Side-chain replacements in a minibinder for an HPt domain protein

The target is an HPt domain-containing protein from Eggerthellales.

Target sequence: MANQVPSEVVETLYQIAGGDYAGVIGRLRTNERIAKFVTMFADDASYATLIDNMAAENWDEAFRAAHTLKGTARDMGFIDLSDRASEVTEALRASDTARAKELLPTVENAYKQVADAIAMFR

Starting binder sequence: MMKEIVEKIYELYLERKISFEEAYYLPKELFAVDEELLEAYKKFLKGEDGGGLLYKALVKVMKEKGENVDDALEIIWVVMKLRNSDENLDEILQ

A model of the two together, with the target as the first chain:
Amino acid sequence: MANQVPSEVVETLYQIAGGDYAGVIGRLRTNERIAKFVTMFADDASYATLIDNMAAENWDEAFRAAHTLKGTARDMGFIDLSDRASEVTEALRASDTARAKELLPTVENAYKQVADAIAMFR
Amino acid sequence: MMKEIVEKIYELYLERKISFEEAYYLPKELFAVDEELLEAYKKFLKGEDGGGLLYKALVKVMKEKGENVDDALEIIWVVMKLRNSDENLDEILQ
Repeated sequence: MANQVPSEVVETLYQIAGGDYAGVIGRLRTNERIAKFVTMFADDASYATLIDNMAAENWDEAFRAAHTLKGTARDMGFIDLSDRASEVTEALRASDTARAKELLPTVENAYKQVADAIAMFR
Repeated sequence: MMKEIVEKIYELYLERKISFEEAYYLPKELFAVDEELLEAYKKFLKGEDGGGLLYKALVKVMKEKGENVDDALEIIWVVMKLRNSDENLDEILQ
């Protein structure tokens, strides 16, 4: 009950992150739930797992991590990050690992945008 | 506790010790104690519920079991990751 989160705080987070606030509030219904899920997203291992397995050239695990990151980012309304993760996912599906490596910095940049936005409001 | 069981199932899936189908089946068994919870779980995995039905059903069952209802969102987060882990989910949910 005392855990009300002002909508302006969450909306501003999504503007900075380049996300779709209207979509995420429609799915999760309250800013309190969004704030908790944002924390879980920030602590989630999928991004680090993707980075580590791309570096190790463990393509099966990189694919699983990229696919999961794409889906969780989409569900959280982090659209640019989801789109970049999808591009890596598709490159790995096609076994085009050179293309996946070329694309990975775009995922890193999109993730940094989200992470920086979360950090500003934590 | 429901949260710890669901988290362990996902961990085993990530470690490739169980298949995706097994990771789907085990939480289904856990949730089958309540028809509403089981149906909400199935709808959530199919993308037919954004999480509201699952949350409501989880809180109800967790209150009945005396579990910490604050864990409901953590359970949904893990199930959401499971939903997003396997592109063949529709074939499995047939």

No experiment underlies the structures or binding outcomes described here; all are computed predictions.

The first step combines p.Gly52Asp and p.Leu73Tyr, and predicted affinity rises sharply relative to the starting design. Gly52, in the binder's fourth helix, has no lasting contact with the target, whereas aspartate rests against target Arg29 and forms a salt bridge with target Arg33. In the fifth helix, Tyr73 keeps the leucine's contacts with target Arg33, Lys36 and Phe37 and extends to Met40. Binder Trp77 also gains a hydrogen bond to target Asp44. This step cannot divide the credit between the replacements, and both are carried forward in the incumbent, the best design so far.

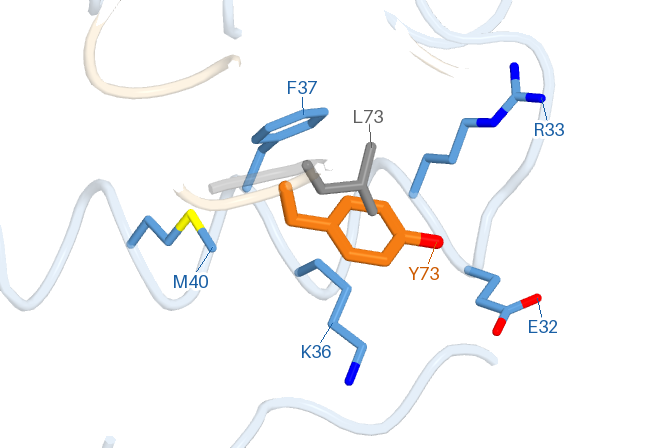
The p.Leu73Tyr site near target Arg33, Lys36, Phe37 and Met40, with the old side chain in gray, the new one in orange and target residues in blue. Only one of the repeated predictions is pictured each time, with dashes for its possible hydrogen bonds; the discussion ignores those that don't recur across predictions.

Pairing p.Asp70Gln with p.Lys81Ile, both in the fifth helix, reduces predicted binding. Binder position 70 only grazes target Lys36 with either side chain. Lys81, however, forms a salt bridge with target Asp44 and lies against Thr68, and the shorter, uncharged isoleucine hardly reaches either. Elsewhere, binder Tyr13 and Leu14 lose their backbone hydrogen bonds to target Arg64. The missing salt bridge is a plausible cause, though neither replacement is tested alone. The incumbent stands.

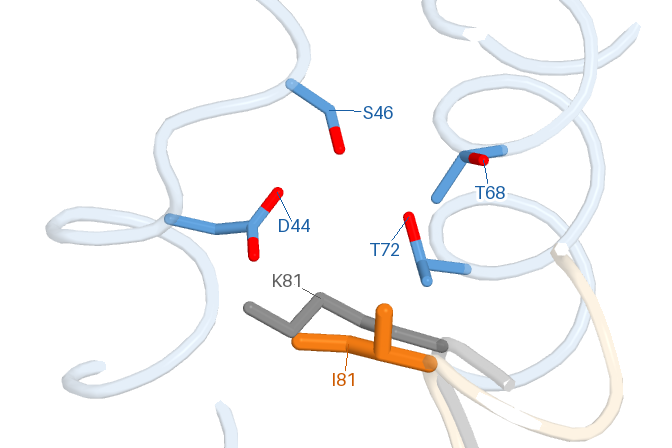
The p.Lys81Ile site with target Asp44, Ser46, Thr68 and Thr72.

Adding p.Arg16His and p.Asp52Gln should make binding much weaker. At loop position 16, histidine exchanges the arginine's salt bridge with target Glu61 for hydrogen bonds to Glu61 and Arg64. Gln52 still meets target Arg29 but has no charge to pair with Arg33, and binder Leu14 loses its backbone bond to target Arg64. Either site could account for the decline, and the pair is dropped.

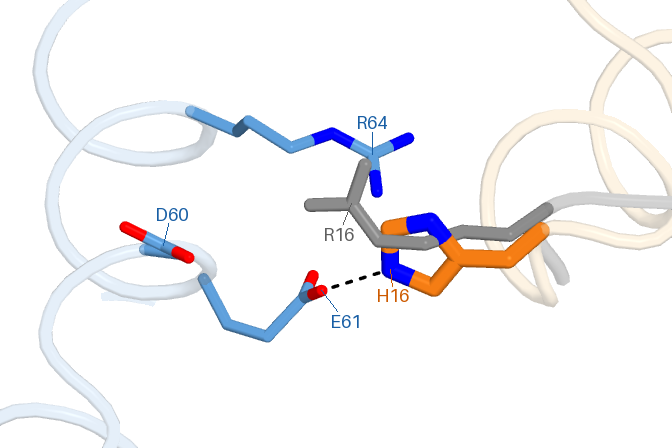
The p.Arg16His site with target Asp60, Glu61 and Arg64.

Introducing p.Leu82Phe into the fifth helix decreases the binder's computed affinity. Neither side chain makes a persistent contact with the target. Even so, the neighboring Lys81 shifts from target Thr68 toward Asp44, and binder Tyr13 and Leu14 lose their backbone bonds to target Arg64. The larger ring may disturb the binder's own packing, an effect that could spread to the interface. Leu82 is retained.

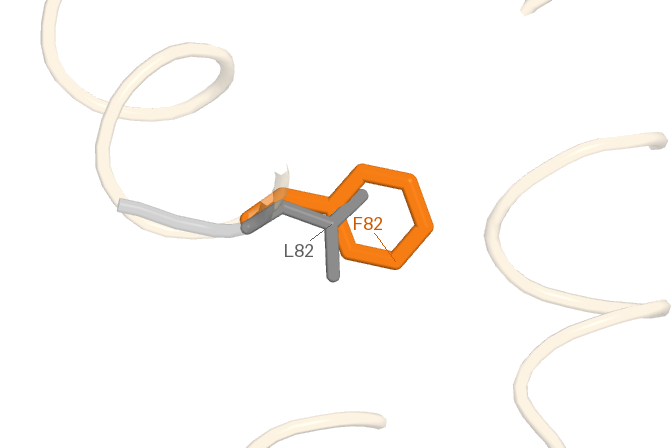
The p.Leu82Phe site, with no target residue near enough to be drawn.

For p.Arg16Asn, the predicted verdict is inconsequential. Arg16 pairs with target Glu61 but also presses its positive charge close to target Arg64. Asparagine gives up both the attraction and the repulsion, and hydrogen-bonds to the same residues instead. These effects may roughly cancel. The salt bridge here appears dispensable, which casts suspicion on position 52 in the earlier pairing with histidine. The incumbent keeps Arg16.

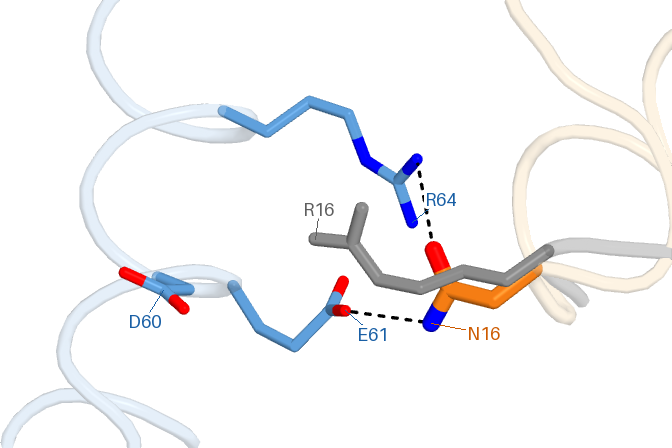
The p.Arg16Asn site with target Asp60, Glu61 and Arg64.

Next come p.Asp52Trp and p.Lys81Leu, and modelled affinity worsens greatly. Tryptophan lies against target Arg29 and Arg33 without offering an opposite charge, while leucine merely skims target Asp44, Ser46, Thr68 and Thr72. A salt bridge thus disappears at each site, and a new contact between binder Glu87 and target Phe63 does not make up the difference. Hydrophobic bulk seems a poor substitute for charge pairing in this combination, which is discarded.

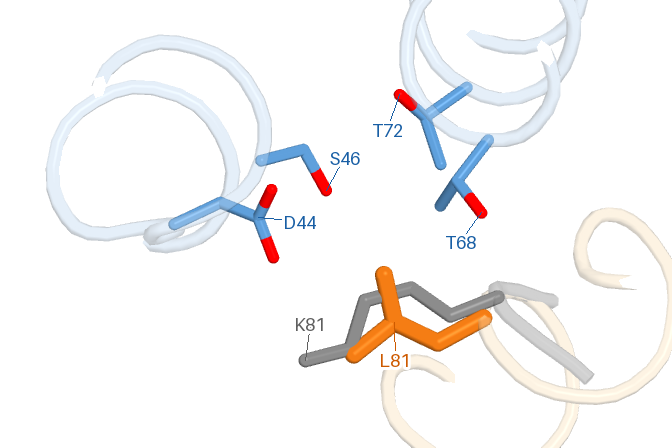
The p.Lys81Leu site with target Asp44, Ser46, Thr68 and Thr72.

With p.Glu74Ala, predicted affinity stays about level. The glutamate, in the binder's fifth helix, leans on target Met40, which alanine scarcely reaches. Methionine offers no charged partner for a carboxylate, and it is also covered by binder Tyr73 and Trp77, so this contact probably contributes little. The incumbent is unchanged.

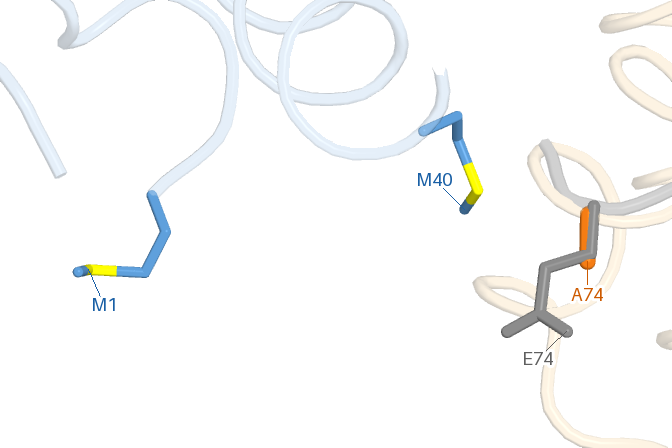
The p.Glu74Ala site with target Met1 and Met40.

The replacement p.Trp77Thr greatly reduces predicted binding. From the fifth helix, the tryptophan spreads over target Phe37, Met40, Phe41, Asp44, Thr72 and Met76, and hydrogen-bonds to Asp44. Threonine keeps only the Met40 contact. Binder Tyr73 also loses touch with target Met40, and the backbone bonds to target Arg64 disappear. The indole appears to be an anchor, filling a largely hydrophobic site that a small side chain leaves vacant. Trp77 stays.

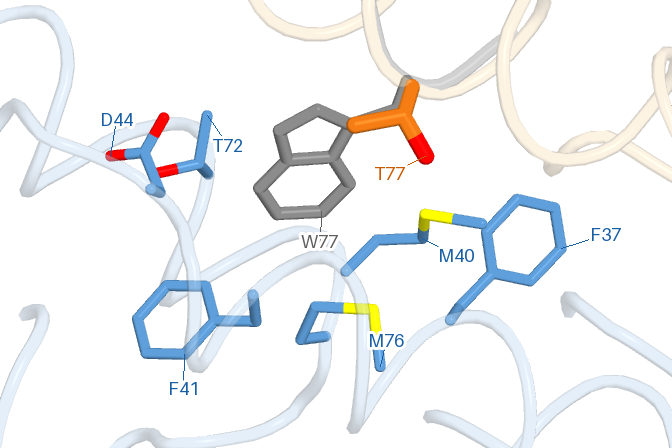
The p.Trp77Thr site with target Phe37, Met40, Phe41, Asp44, Thr72 and Met76.

Restoring the original residue with p.Tyr73Leu should make binding essentially no different. Leucine gives up target Met40 but still covers Arg33, Lys36 and Phe37, and binder Asp52 gains a salt bridge with target Arg29. This variant differs from the starting design only by Asp52, so the large gain of the first step can be attributed mainly to the aspartate. Tyr73 remains in the incumbent, although leucine serves about as well.

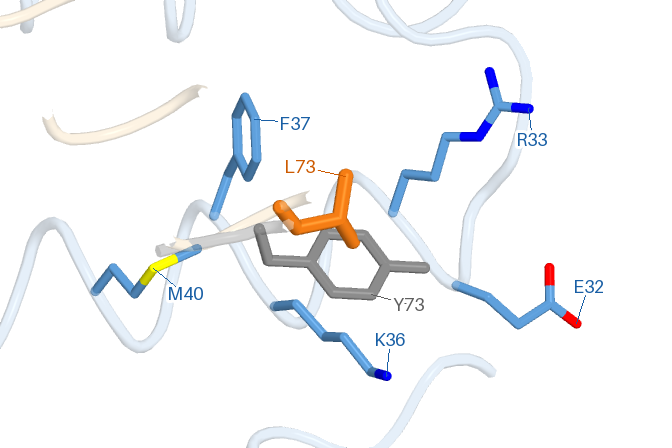
The p.Tyr73Leu site with target Arg33, Lys36, Phe37 and Met40.

Introducing p.Tyr55Arg into the fourth helix markedly decreases computed affinity. The tyrosine lies against target Arg33, and an aromatic ring is a good neighbor for a guanidinium group. Arginine maintains the contact but sets one positive charge beside another. Repulsion, together with the loss of the ring, is the likely explanation, and the replacement is not kept.

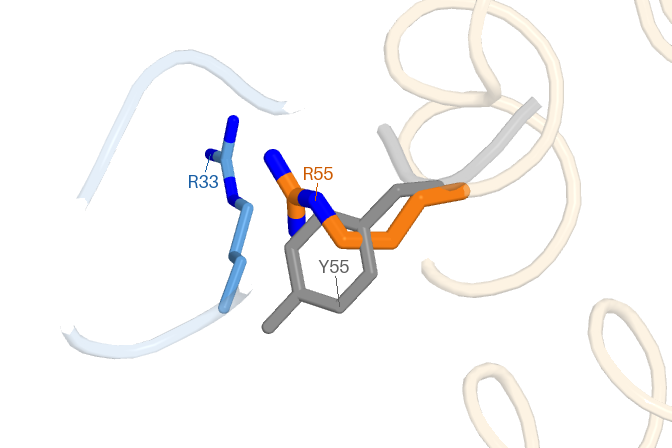
The p.Tyr55Arg site with target Arg33.

The predicted verdict on p.Asp52Asn is detrimental. Asparagine is nearly the same size and shape as aspartate and still rests against target Arg29, but the salt bridge to target Arg33 becomes a neutral hydrogen bond. So close a comparison suggests that the negative charge itself matters beside these arginines. Asp52 is retained.

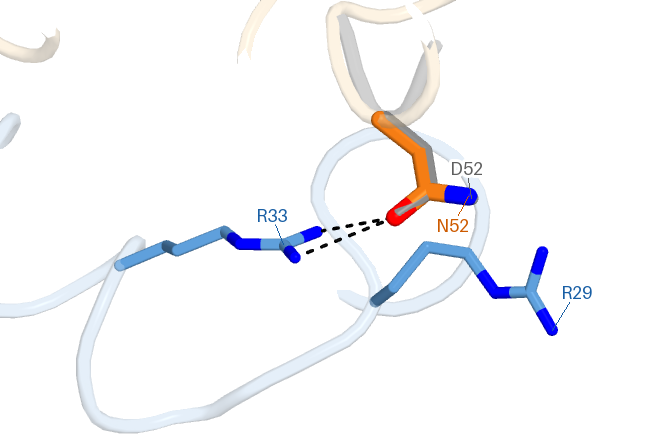
The p.Asp52Asn site with target Arg29 and Arg33.

The following step joins p.Tyr13Phe with p.Ile76Phe, and modelled affinity worsens substantially. In the first helix, Phe13 preserves the tyrosine's packing and backbone bond with target Arg64. In the fifth, Phe76 keeps the isoleucine's contact with target Phe37 and adds Leu28. Other contacts appear, including a salt bridge from binder Asp52 to target Arg29, but binder Trp77 parts from target Thr72 and binder Lys81 from target Thr68. The bulkier residue at 76 may displace the helix, though its effect is not isolated. Neither replacement is adopted.

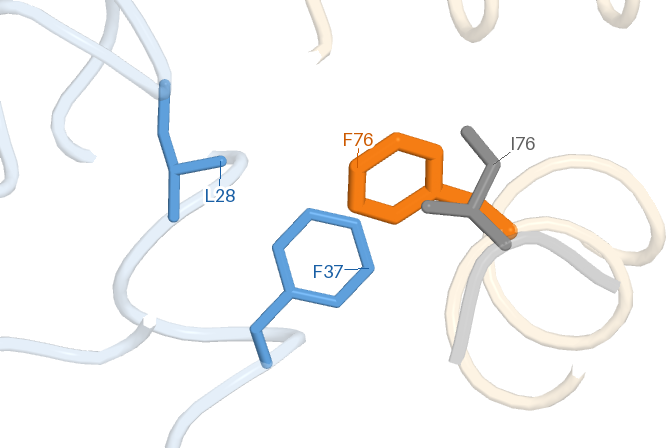
The p.Ile76Phe site with target Leu28 and Phe37.

For p.Asp52Met, predicted affinity falls steeply. Methionine still lies along target Arg29 but loses the bond to Arg33, and a new hydrogen bond from binder Asn84 to the backbone of target Gly71 does not compensate. The single replacements suggest an order at position 52, with a salt bridge best, a neutral hydrogen bond next and nonpolar contact last. The incumbent holds.

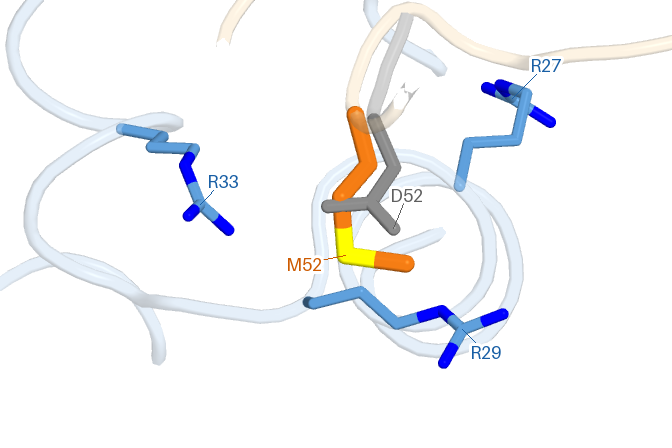
The p.Asp52Met site with target Arg27, Arg29 and Arg33.

The charge reversal p.Arg83Asp reduces predicted binding. Arg83, in the loop after the fifth helix, forms a salt bridge with target Asp75. Aspartate is shorter, carries the same charge as that partner and makes no lasting contact with the target. Unlike the salt bridge at position 16, this one appears to contribute, and Arg83 is kept.

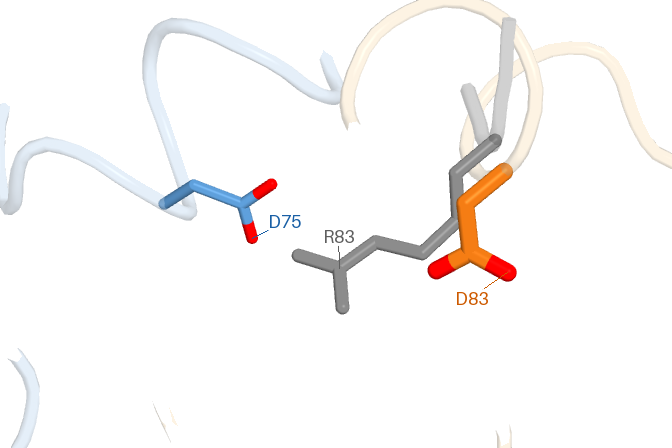
The p.Arg83Asp site with target Asp75.

Adding p.Leu14Thr and p.Ile76Val should make binding weaker. Threonine in the first helix loses the leucine's backbone bond to target Arg64, perhaps because a beta-branched residue alters the local helix geometry. Valine still meets target Phe37, though with a smaller side chain, and binder Lys81 loses contact with target Thr68. The two effects cannot be separated, and the incumbent stands.

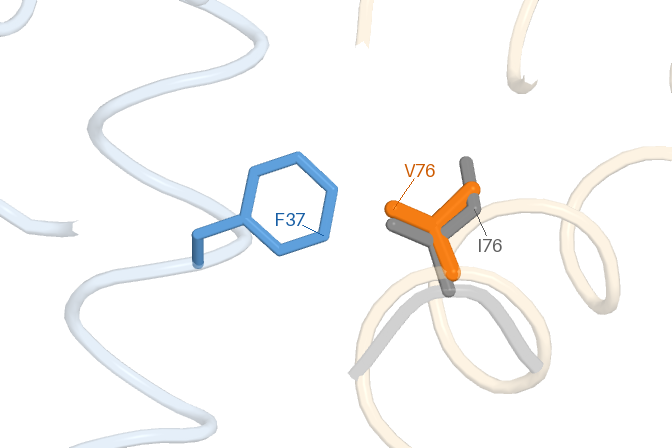
The p.Ile76Val site with target Phe37.

Introducing p.Tyr55Lys with p.Ile76Met strongly decreases computed affinity. Lys55 only brushes target Arg33, where the tyrosine sat against it. Met76 preserves the contact with target Phe37, which binder Met80 now reaches too. The result echoes that for arginine at position 55, where a cation also displaced the ring, although the methionine may share responsibility. Both replacements are set aside.

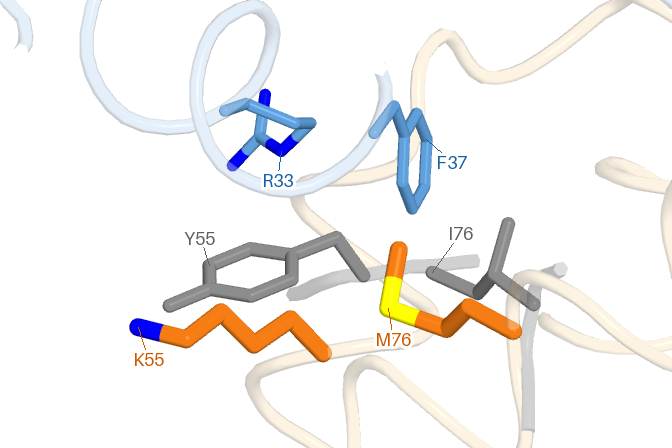
The p.Ile76Met and p.Tyr55Lys sites with target Phe37 and Arg33.

For p.Trp77His together with p.Asn84Phe, the predicted verdict is severely detrimental. The modelled complex is too uncertain for new contacts to be assigned. Histidine is smaller and more polar than the anchoring tryptophan, and phenylalanine cannot make the side-chain hydrogen bond that Asn84 offers target Asp75. Loss of the anchor would fit the threonine result at position 77, but either replacement may contribute. The incumbent is unchanged.

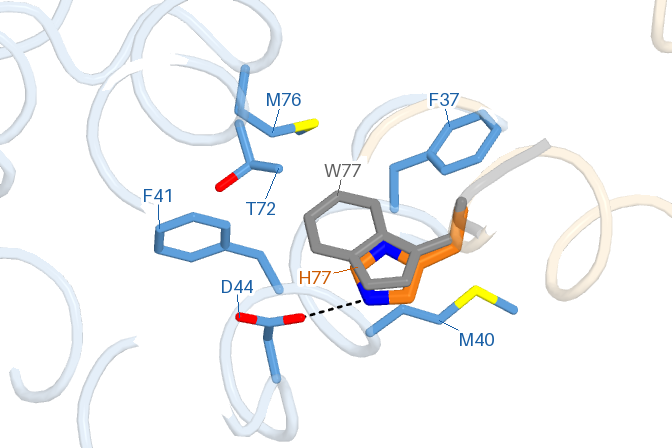
The p.Trp77His site with target Phe37, Met40, Phe41, Asp44, Thr72 and Met76.

With p.Asn84Lys, modelled affinity improves. The asparagine, in the loop after the fifth helix, makes a backbone hydrogen bond with target His67, touches Gly71 and hydrogen-bonds to Asp75. Lysine instead lies against His67 and hydrogen-bonds to Thr68. Its neighbors also engage, with binder Ser85 bonding to target Arg74 and binder Asp86 to target His67, although Asp86 comes near the negative charge of target Glu90. The gain may therefore reflect a better seating of the whole loop. This variant becomes the incumbent.

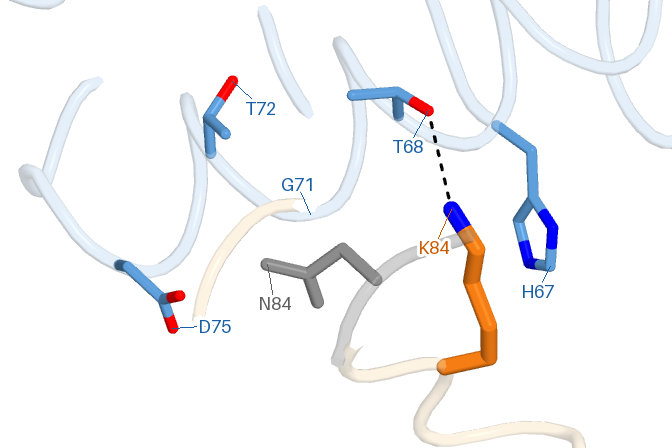
The p.Asn84Lys site with target His67, Thr68, Gly71, Thr72 and Asp75.

For p.Lys56Phe, predicted affinity falls sharply against the new incumbent. Lys56, in the fourth helix, only grazes target Arg33, and phenylalanine makes no persistent target contact. Farther away, binder Asp86 loses a salt bridge with target Arg93. The local contacts do not explain so large a decline. Lys56 is retained.

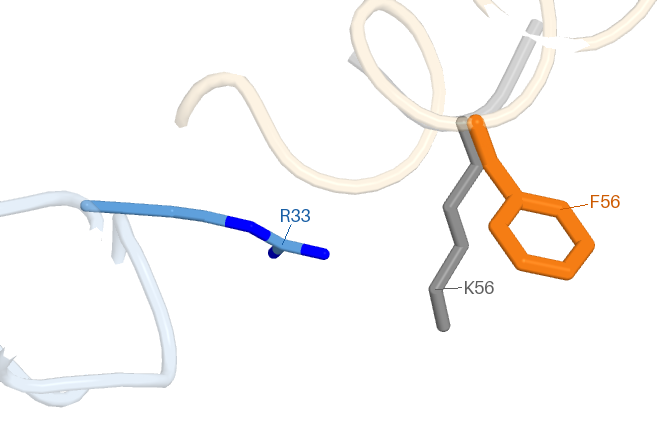
The p.Lys56Phe site with target Arg33.

The best design overall carries p.Gly52Asp, p.Leu73Tyr and p.Asn84Lys. It is predicted to bind far better than the starting design, and its interface is modelled with confidence.

Final binder sequence: MMKEIVEKIYELYLERKISFEEAYYLPKELFAVDEELLEAYKKFLKGEDGGDLLYKALVKVMKEKGENVDDAYEIIWVVMKLRKSDENLDEILQ

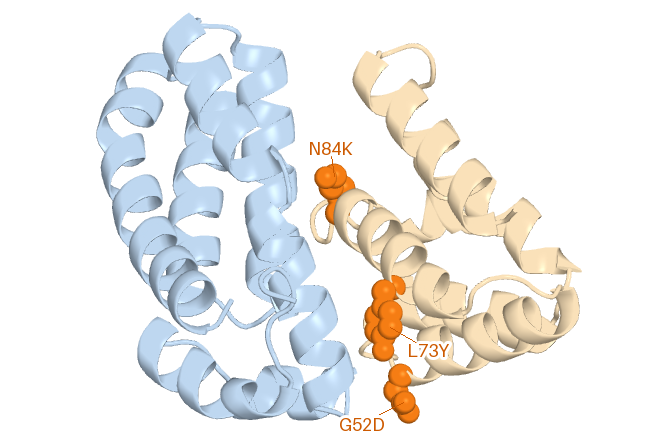
The whole final complex, with the target in pale blue, the binder in pale orange and the side chains that differ from the start as orange spheres.

The predictions favor a binder with a large aromatic anchor and well-placed charges around it. Tryptophan at binder position 77 fills the site around target Met40, Phe41 and Met76. Beside target Arg29 and Arg33, the preference is for aspartate at 52 and tyrosine at 55. Arginine at 83 suits target Asp75, and lysine at 84 suits target His67 and Thr68. Lysine at 81, facing target Asp44, and isoleucine at 76, facing target Phe37, are worth keeping, as are Tyr13 and Leu14 by target Arg64, though the evidence for these comes only from paired replacements. There is latitude for tyrosine or leucine at 73, arginine or asparagine at 16, and glutamate or alanine at 74.

The predictions disfavor shrinking the anchor, removing the charge at 52, placing a cation at 55 and reversing the charge at 83. They also disfavor phenylalanine at 56 or 82, positions with little or no target contact where a replacement can still be costly.